Substitutions in a nanobody against a Bacteroidales carrier domain-containing protein

The target is a carrier domain-containing protein from Bacteroidales.

Target sequence, possibly one domain of the protein: METKVLDILKDVFELDVVDESCSQENCAAWDSMGQLNLVAELEDIFDVSLEPEEIGSMKSYEDIVRILKSKGVE

Starting nanobody, numbered sequentially rather than by an antibody scheme: EVQLVESGGGLVQPGRSLTLSCAASGFISDNDFMGWYRQAPGKQRELVALIIGDLNFYADSVKGRFTISRDNAKNSIYLQMNSLRPEDTALYYCAKVDRRYRFRPELGDNYWGQGTQVTVSS

The predicted pose of the binder on its target:
């Protein structure tokens, strides 16, 4: 699961390098439209539906992993 | 099934404001993605604003000028457009958006209105 999340972050935000420190604070491409793109890819790849509260709280790699685990992703 | 009817378009001068309305027939929940899209001649339909629950999302070109809102009692969504510019000229569509294709609306089974024309010109 974690490796897929890093690949998604890299692809959506077009990053040269990505690691577990990735967040809205250090990634300029992670703006409002980037957030919508990220959510779409996460839902498609992991076959989940993210709730508005989860989308609003998703600000970092750690947040993504925590939310996906709460939805049953391993 | 949802039917959507847009209204409020028109011809306005640059710098003026318009409010677009979208009345829905059928149920719209707080978990539905509702949005406004626009299409200028010769261009693809693009996302303008999206609302889900308490979250609002805006294209960079309209951020700070446009505000999307929802009135659940009237089963309607609105787009307040301030400081209009000639490049905002387009046919504006209200939509209930397929979560998978919110950025590629031509690909999804979205519910669309007929569109309302906004023209910003001197």
């Amino acid at each position: 699961m974690e490796t897929k999340v890093l690949d998604i972050l890299k692809d959506v935000f077009e990053l040269d390098v990505v690691d577990e420190s990735c967040s809205q604070e250090n990634c300029a491409a992670w703006d409002s439209m980037g957030q919508l793109n990220l959510v779409a890819e996460l839902e498609d790849i992991f076959d989940v539906s993210l709730e508005p509260e989860e989308i609003g709280s998703m600000k970092s790699y750690e947040d993504i992993v925590r939310i996906l685990k709460s939805k049953g992703v391993e | 099934e949802v039917q959507l009817v847009e209204s409020g378009g028109g011809l306005v001068q640059p710098g003026r404001s318009l409010t677009l309305s979208c009345a829905a027939s059928g149920f719209i929940s707080d978990n539905d993605f509702m949005g406004w899209y626009r299409q200028a001649p010769g261009k693809q339909r693009e996302l303008v604003a999206l609302i889900i629950g308490d979250l609002n999302f805006y294209a960079d070109s309209v951020k700070g000028r446009f505000t999307i809102s929802r009135d659940n009692a009237k089963n309607s969504i609105y787009l307040q457009m301030n400081s209009l510019r000639p490049e905002d000229t387009a046919l504006y569509y209200c939509a209930k958006v397929d979560r998978r294709y919110r950025f590629r609306p031509e690909l999804g089974d979205n519910y669309w209105g007929q569109g309302t024309q906004v023209t910003v010109s001197s």

Every structure and binding effect described here is predicted by computation, not measured.

1. Problem: Where does the variant with F to I at position 57 land relative to the template, meaning the best design so far and here the starting nanobody? Solution: Below it, by prediction. In CDR2, binder F57 lies against Q35 and L36 on a target helix. With isoleucine, the complex cannot be modelled with confidence. A flat ring may cover this surface better than a smaller, branched side chain. The template keeps F57.

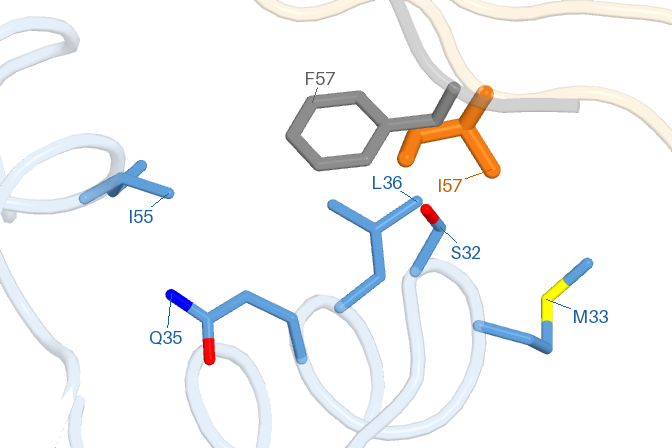
F to I at position 57, with the old side chain gray, the new one orange, and target residues including Q35 and L36 blue. Only one of the repeated predictions is pictured each time, with dashes for its possible hydrogen bonds; a bond that most other predictions lack is treated as absent in the text.

2. Problem: Will the target be bound less tightly after I to W at position 52? Solution: Yes, weaker binding is predicted. Binder I52, in CDR2, makes a nonpolar contact with target P52, while the tryptophan variant finds no reliable placement. Its double ring may be too large for the space, and I52 stays.

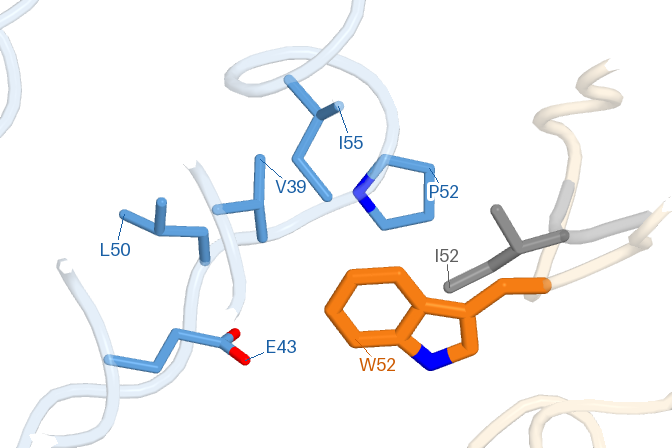
I to W at position 52, near target V39, P52 and I55.

3. Problem: Compare the variant carrying F to I at position 33 with the template: which binds the target more tightly? Solution: The template is predicted to. Binder F33, in CDR1, rests on target L36. Isoleucine leaves the arrangement of the complex uncertain, suggesting that hydrophobic character alone is not enough here. The substitution is dropped.

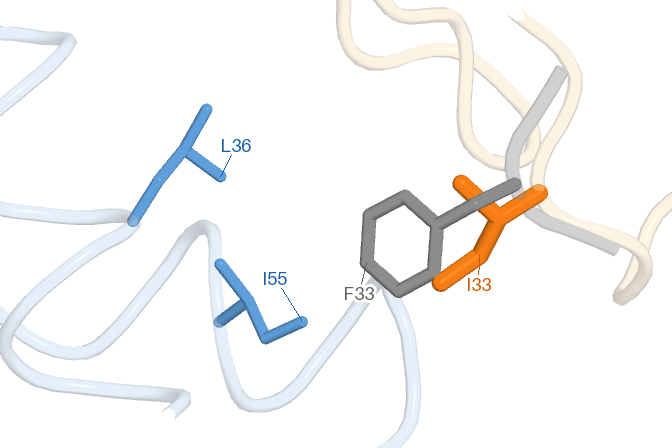
F to I at position 33, with target L36 and I55.

4. Problem: How does F to L at position 57 affect recognition of the target? Solution: Predicted recognition suffers. The CDR2 ring that meets target Q35 and L36 is gone, and no dependable binding geometry emerges. Leucine branches differently from isoleucine yet also falls short, which points to the ring's size or flatness. F57 remains.

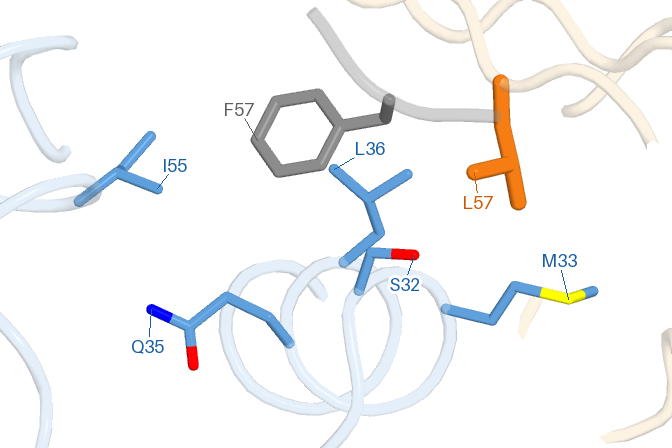
F to L at position 57, beside target S32, Q35 and L36.

5. Problem: Where does L to W at position 55 place the design relative to the template? Solution: Below it in the predictions. Binder L55, in CDR2, nestles against target P52, I55 and G56. The tryptophan variant has no convincing fit, perhaps because this helical patch suits a compact side chain. The template is unchanged.

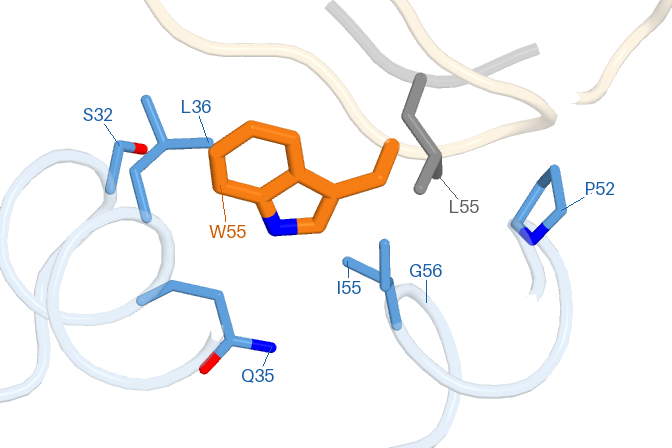
L to W at position 55, with target P52, I55 and G56 among the residues shown.

6. Problem: Will the target be bound less tightly after R to V at position 102? Solution: No, it is predicted to be bound more tightly. Binder R102, in CDR3, contacts target L36 and A40 and forms a salt bridge with E43. Valine retains only the L36 contact, so the contacts alone do not explain the gain. Possibly a small nonpolar group sits there at less cost than a long, charged one. V102 enters the template.

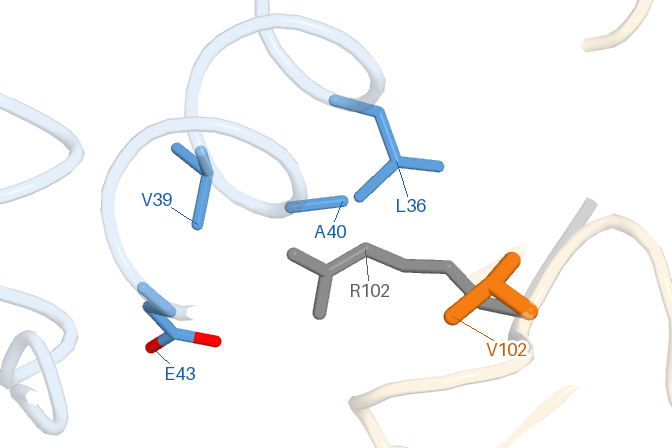
R to V at position 102, facing target L36, V39, A40 and E43.

7. Problem: Which binds more tightly, the template or its variant with L to F at position 50? Solution: The template, by a wide predicted margin. Binder L50, in CDR2, presses against target L36. Phenylalanine yields no trustworthy model of the complex, and a plausible reason is that its rigid ring crowds a closely fitted spot. The binder keeps L50.

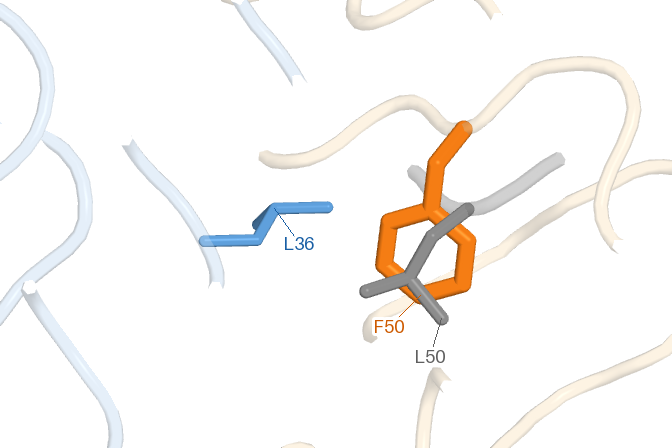
L to F at position 50, next to target L36.

8. Problem: With V102 now in place, what does F to L at position 57 do to recognition? Solution: Predicted recognition suffers greatly. In this template, binder F57 spans target S32, Q35 and L36, whereas the leucine variant cannot be placed reliably. The gain in CDR3 apparently does not make the CDR2 ring dispensable, and F57 is retained.

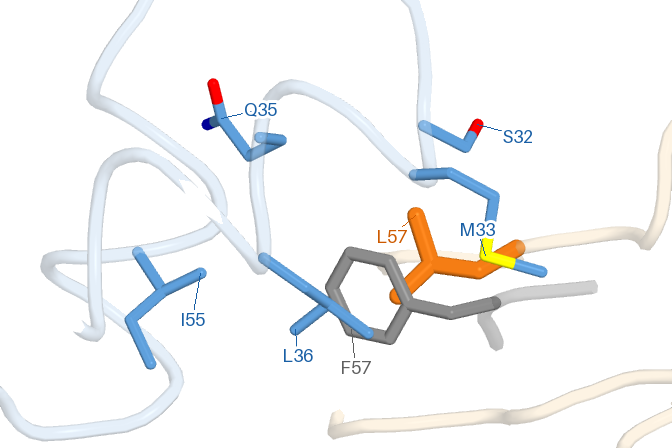
F to L at position 57, with target S32, M33, Q35, L36 and I55.

9. Problem: Where does the variant with G to F at position 53 land relative to the template? Solution: Far below it, as computed. Binder G53, in CDR2, only grazes target P52, and phenylalanine leaves the binding mode unresolved. There may be no room for a large side chain, or the loop may need a backbone shape that glycine adopts easily. G53 stays.

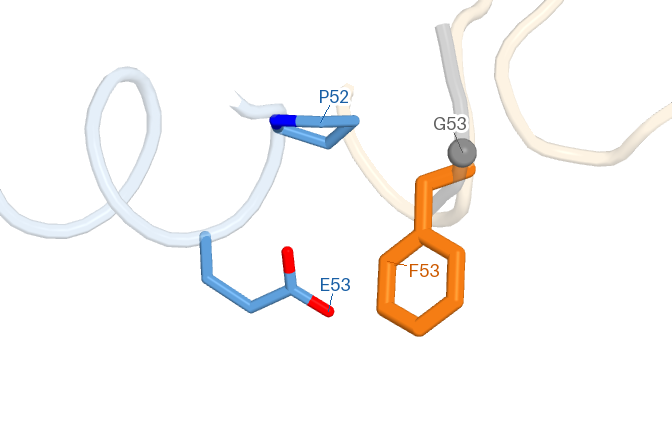
G to F at position 53, near target P52 and E53.

10. Problem: Will the target be held less tightly after F to Y at position 33? Solution: No, tighter binding is expected. In the current template, this CDR1 phenylalanine makes only marginal contact with target L36. Tyrosine instead brushes target V39 and I55. It preserves the ring and adds a hydroxyl, which might suit a partly exposed site, although such light contacts do not establish a cause. Y33 is carried forward.

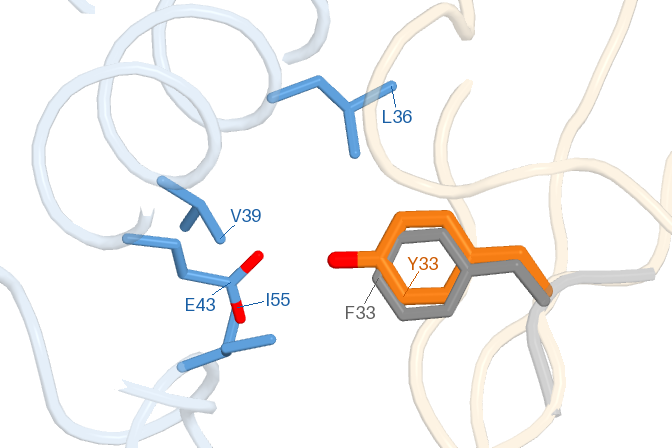
F to Y at position 33, among target L36, V39, E43 and I55.

11. Problem: Compare the template, now carrying Y33 and V102, with its variant bearing L to W at position 55: which binds more tightly? Solution: The predictions strongly favor the template. Its CDR2 leucine still fits against target P52, I55 and G56, and tryptophan again gives no credible arrangement. Excess bulk remains a likely explanation, and L55 is kept.

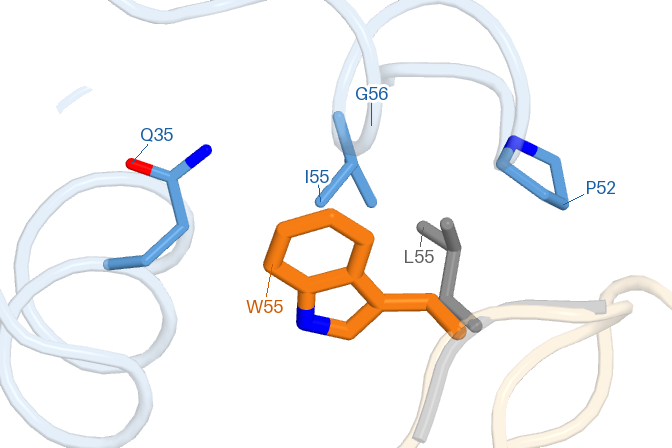
L to W at position 55, beside target Q35, P52, I55 and G56.

12. Problem: What effect does F to H at position 103 have on recognition? Solution: Recognition is predicted to suffer. Binder F103, in CDR3, covers target M33, L36 and N37. Histidine makes a hydrogen bond to N37 but gives up that packing. The polar contact seems a poor exchange for a nonpolar ring against methionine and leucine. The template retains F103.

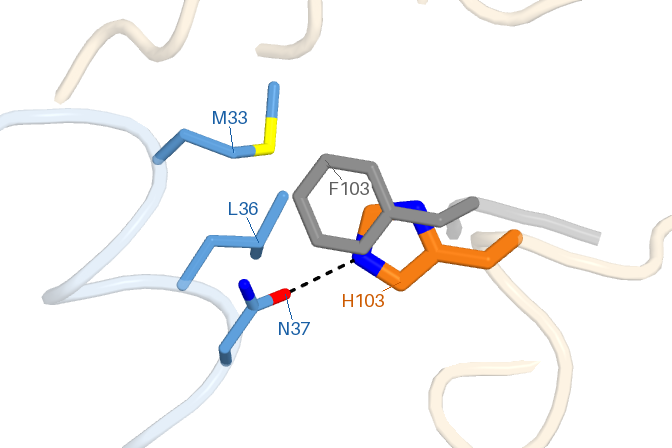
F to H at position 103, facing target M33, L36 and N37.

13. Problem: Where does L to F at position 55 leave the design relative to the template? Solution: Below it, according to the predictions. At this CDR2 site, phenylalanine still reaches target P52 and G56 but contacts E53 in place of I55. Elsewhere, binder N31 loses its hydrogen bond to target E51. Together with the tryptophan results, this suggests that aromatic rings fit the patch less well than leucine, which stays.

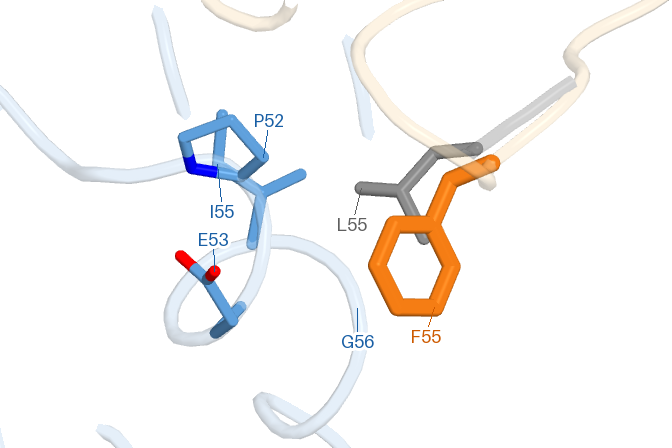
L to F at position 55, with target P52, E53, I55 and G56.

14. Problem: Will the target be bound less tightly after Y to I at position 33? Solution: Yes, predicted binding is much weaker. Binder Y33 only skims target V39 and I55, yet with isoleucine no well-defined complex appears. Isoleucine has now lost to both aromatic residues, so a ring may help shape CDR1 or support neighboring side chains. Y33 remains.

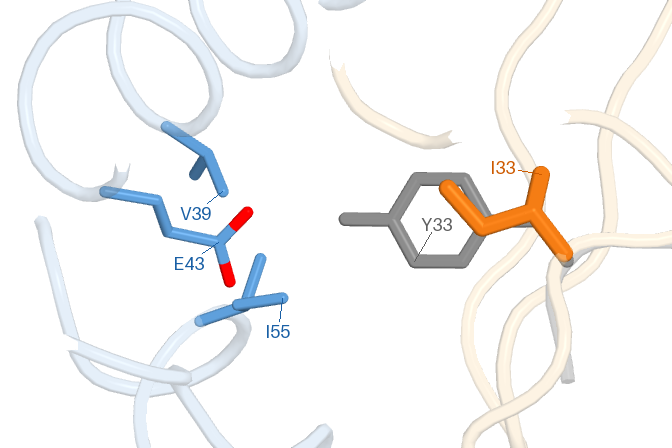
Y to I at position 33, near target V39, E43 and I55.

15. Problem: Between the template and the variant with L to A at position 50, which binds more tightly? Solution: The template, and the computed gap is large. Shortening this CDR2 side chain reduces its packing against target L36 to a faint touch. A new salt bridge between binder R100 and target D47 apparently cannot make up for the lost hydrophobic contact. The substitution is set aside.

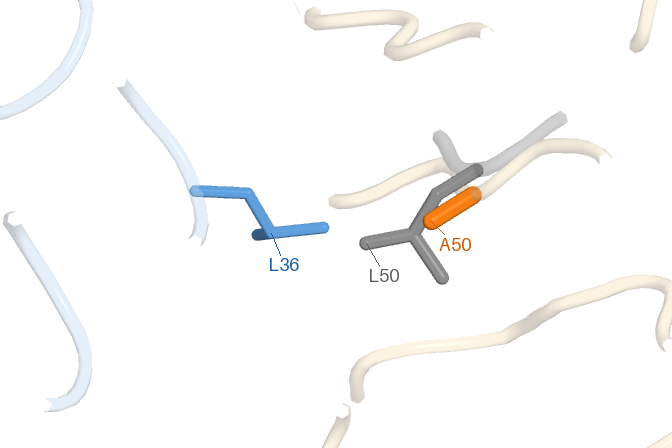
L to A at position 50, opposite target L36.

16. Problem: How does N to S at position 31 change the binder's recognition of the target? Solution: Predicted recognition improves. Binder N31, in CDR1, hydrogen bonds to target E51 and sits against P52. Serine keeps the P52 contact without the hydrogen bond. The smaller residue may settle more easily beside the proline, but the contacts offer no clear explanation. S31 joins the template.

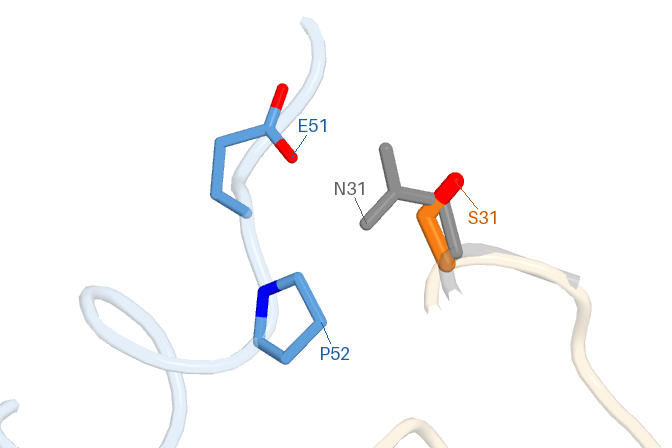
N to S at position 31, alongside target E51 and P52.

17. Problem: Where does the variant with L to W at position 50 land relative to the template? Solution: Far below it, by prediction. The CDR2 leucine meets target L36, while the tryptophan variant cannot be positioned with any certainty. Since alanine, phenylalanine and tryptophan all fare much worse, this site appears to need a side chain of intermediate size. Leucine is kept.

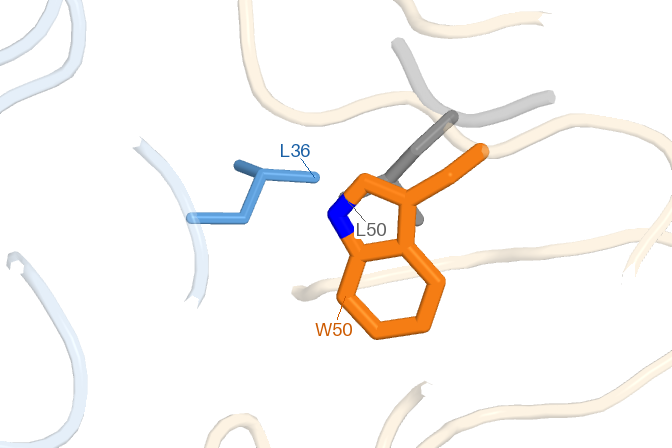
L to W at position 50, with target L36.

18. Problem: Will the target be bound less tightly after A to W at position 59? Solution: Yes, modelled binding is weaker. Binder A59, in CDR2, scarcely reaches target M33, and tryptophan makes fuller contact with it. That added packing does not account for the decline, though the large ring could strain its surroundings. The template keeps A59.

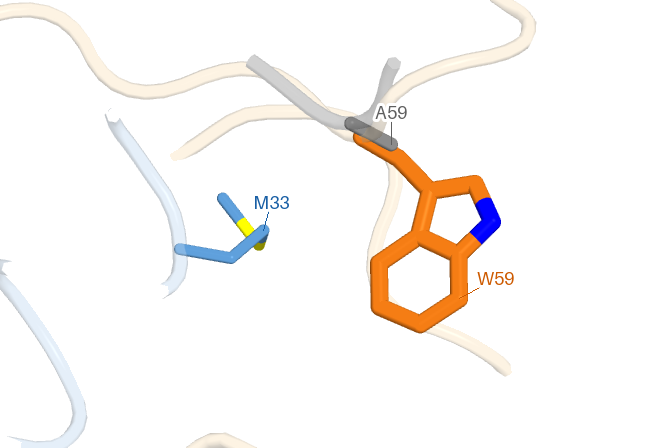
A to W at position 59, next to target M33.

19. Problem: Compare the variant carrying N to G at position 56 with the template: which binds more tightly? Solution: The variant is predicted to. Both residues at this CDR2 position make only glancing contact with target S32, but with glycine, binder I52 gains packing against target I55. Glycine's backbone freedom may let the loop settle closer. G56 is adopted.

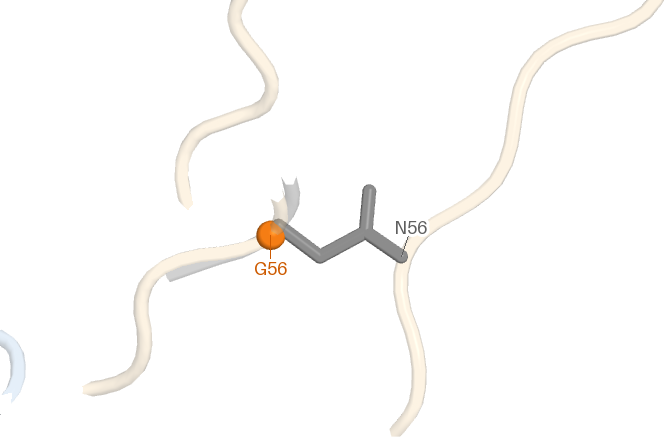
N to G at position 56, with no target residue close enough to be drawn.

The best design overall combines N to S at position 31, F to Y at position 33, N to G at position 56 and R to V at position 102. It is predicted to be far better than the starting nanobody, and its interface is modelled with confidence.

Final sequence: EVQLVESGGGLVQPGRSLTLSCAASGFISDSDYMGWYRQAPGKQRELVALIIGDLGFYADSVKGRFTISRDNAKNSIYLQMNSLRPEDTALYYCAKVDRRYVFRPELGDNYWGQGTQVTVSS

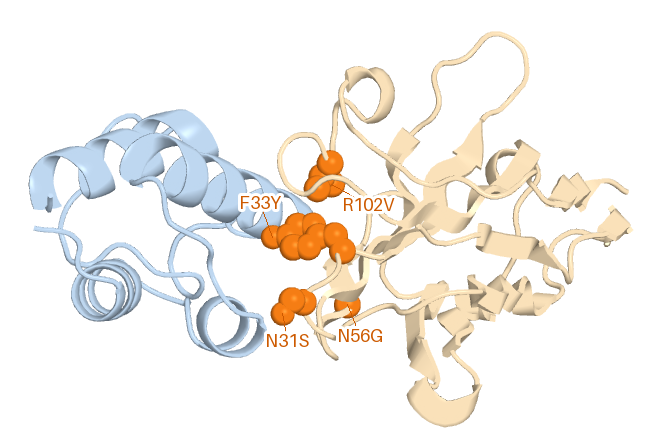
The whole final complex, with the target pale blue, the binder pale orange and the side chains that differ from the start as orange spheres.

For this target, the predictions favor closely fitted nonpolar side chains on two patches. Around target L36, they favor a binder with leucine at position 50 and phenylalanine at positions 57 and 103, along with valine rather than arginine at 102. Around target P52 and I55, they favor isoleucine at binder position 52 and leucine at 55. Nearby, the preferred binder residues are glycine at 53 and 56, serine at 31, and an aromatic ring at 33, where tyrosine does best of those tried.

In the final model, binder R99 also forms a salt bridge with target E43 and a hydrogen bond to the backbone of target L50. Binder Y58 makes a backbone hydrogen bond to target S32, binder L47 rests on target M33, and binder D60 lies near the like-charged target D31. No round varies these residues, so their importance is untested.

The predictions disfavor bulky rings at binder positions 50, 52, 53, 55 and 59, alanine at 50, aliphatic replacements at 33 and 57, and histidine at 103. Across these variants, they tend to favor preserving the nonpolar fit over trading it for a hydrogen bond or salt bridge.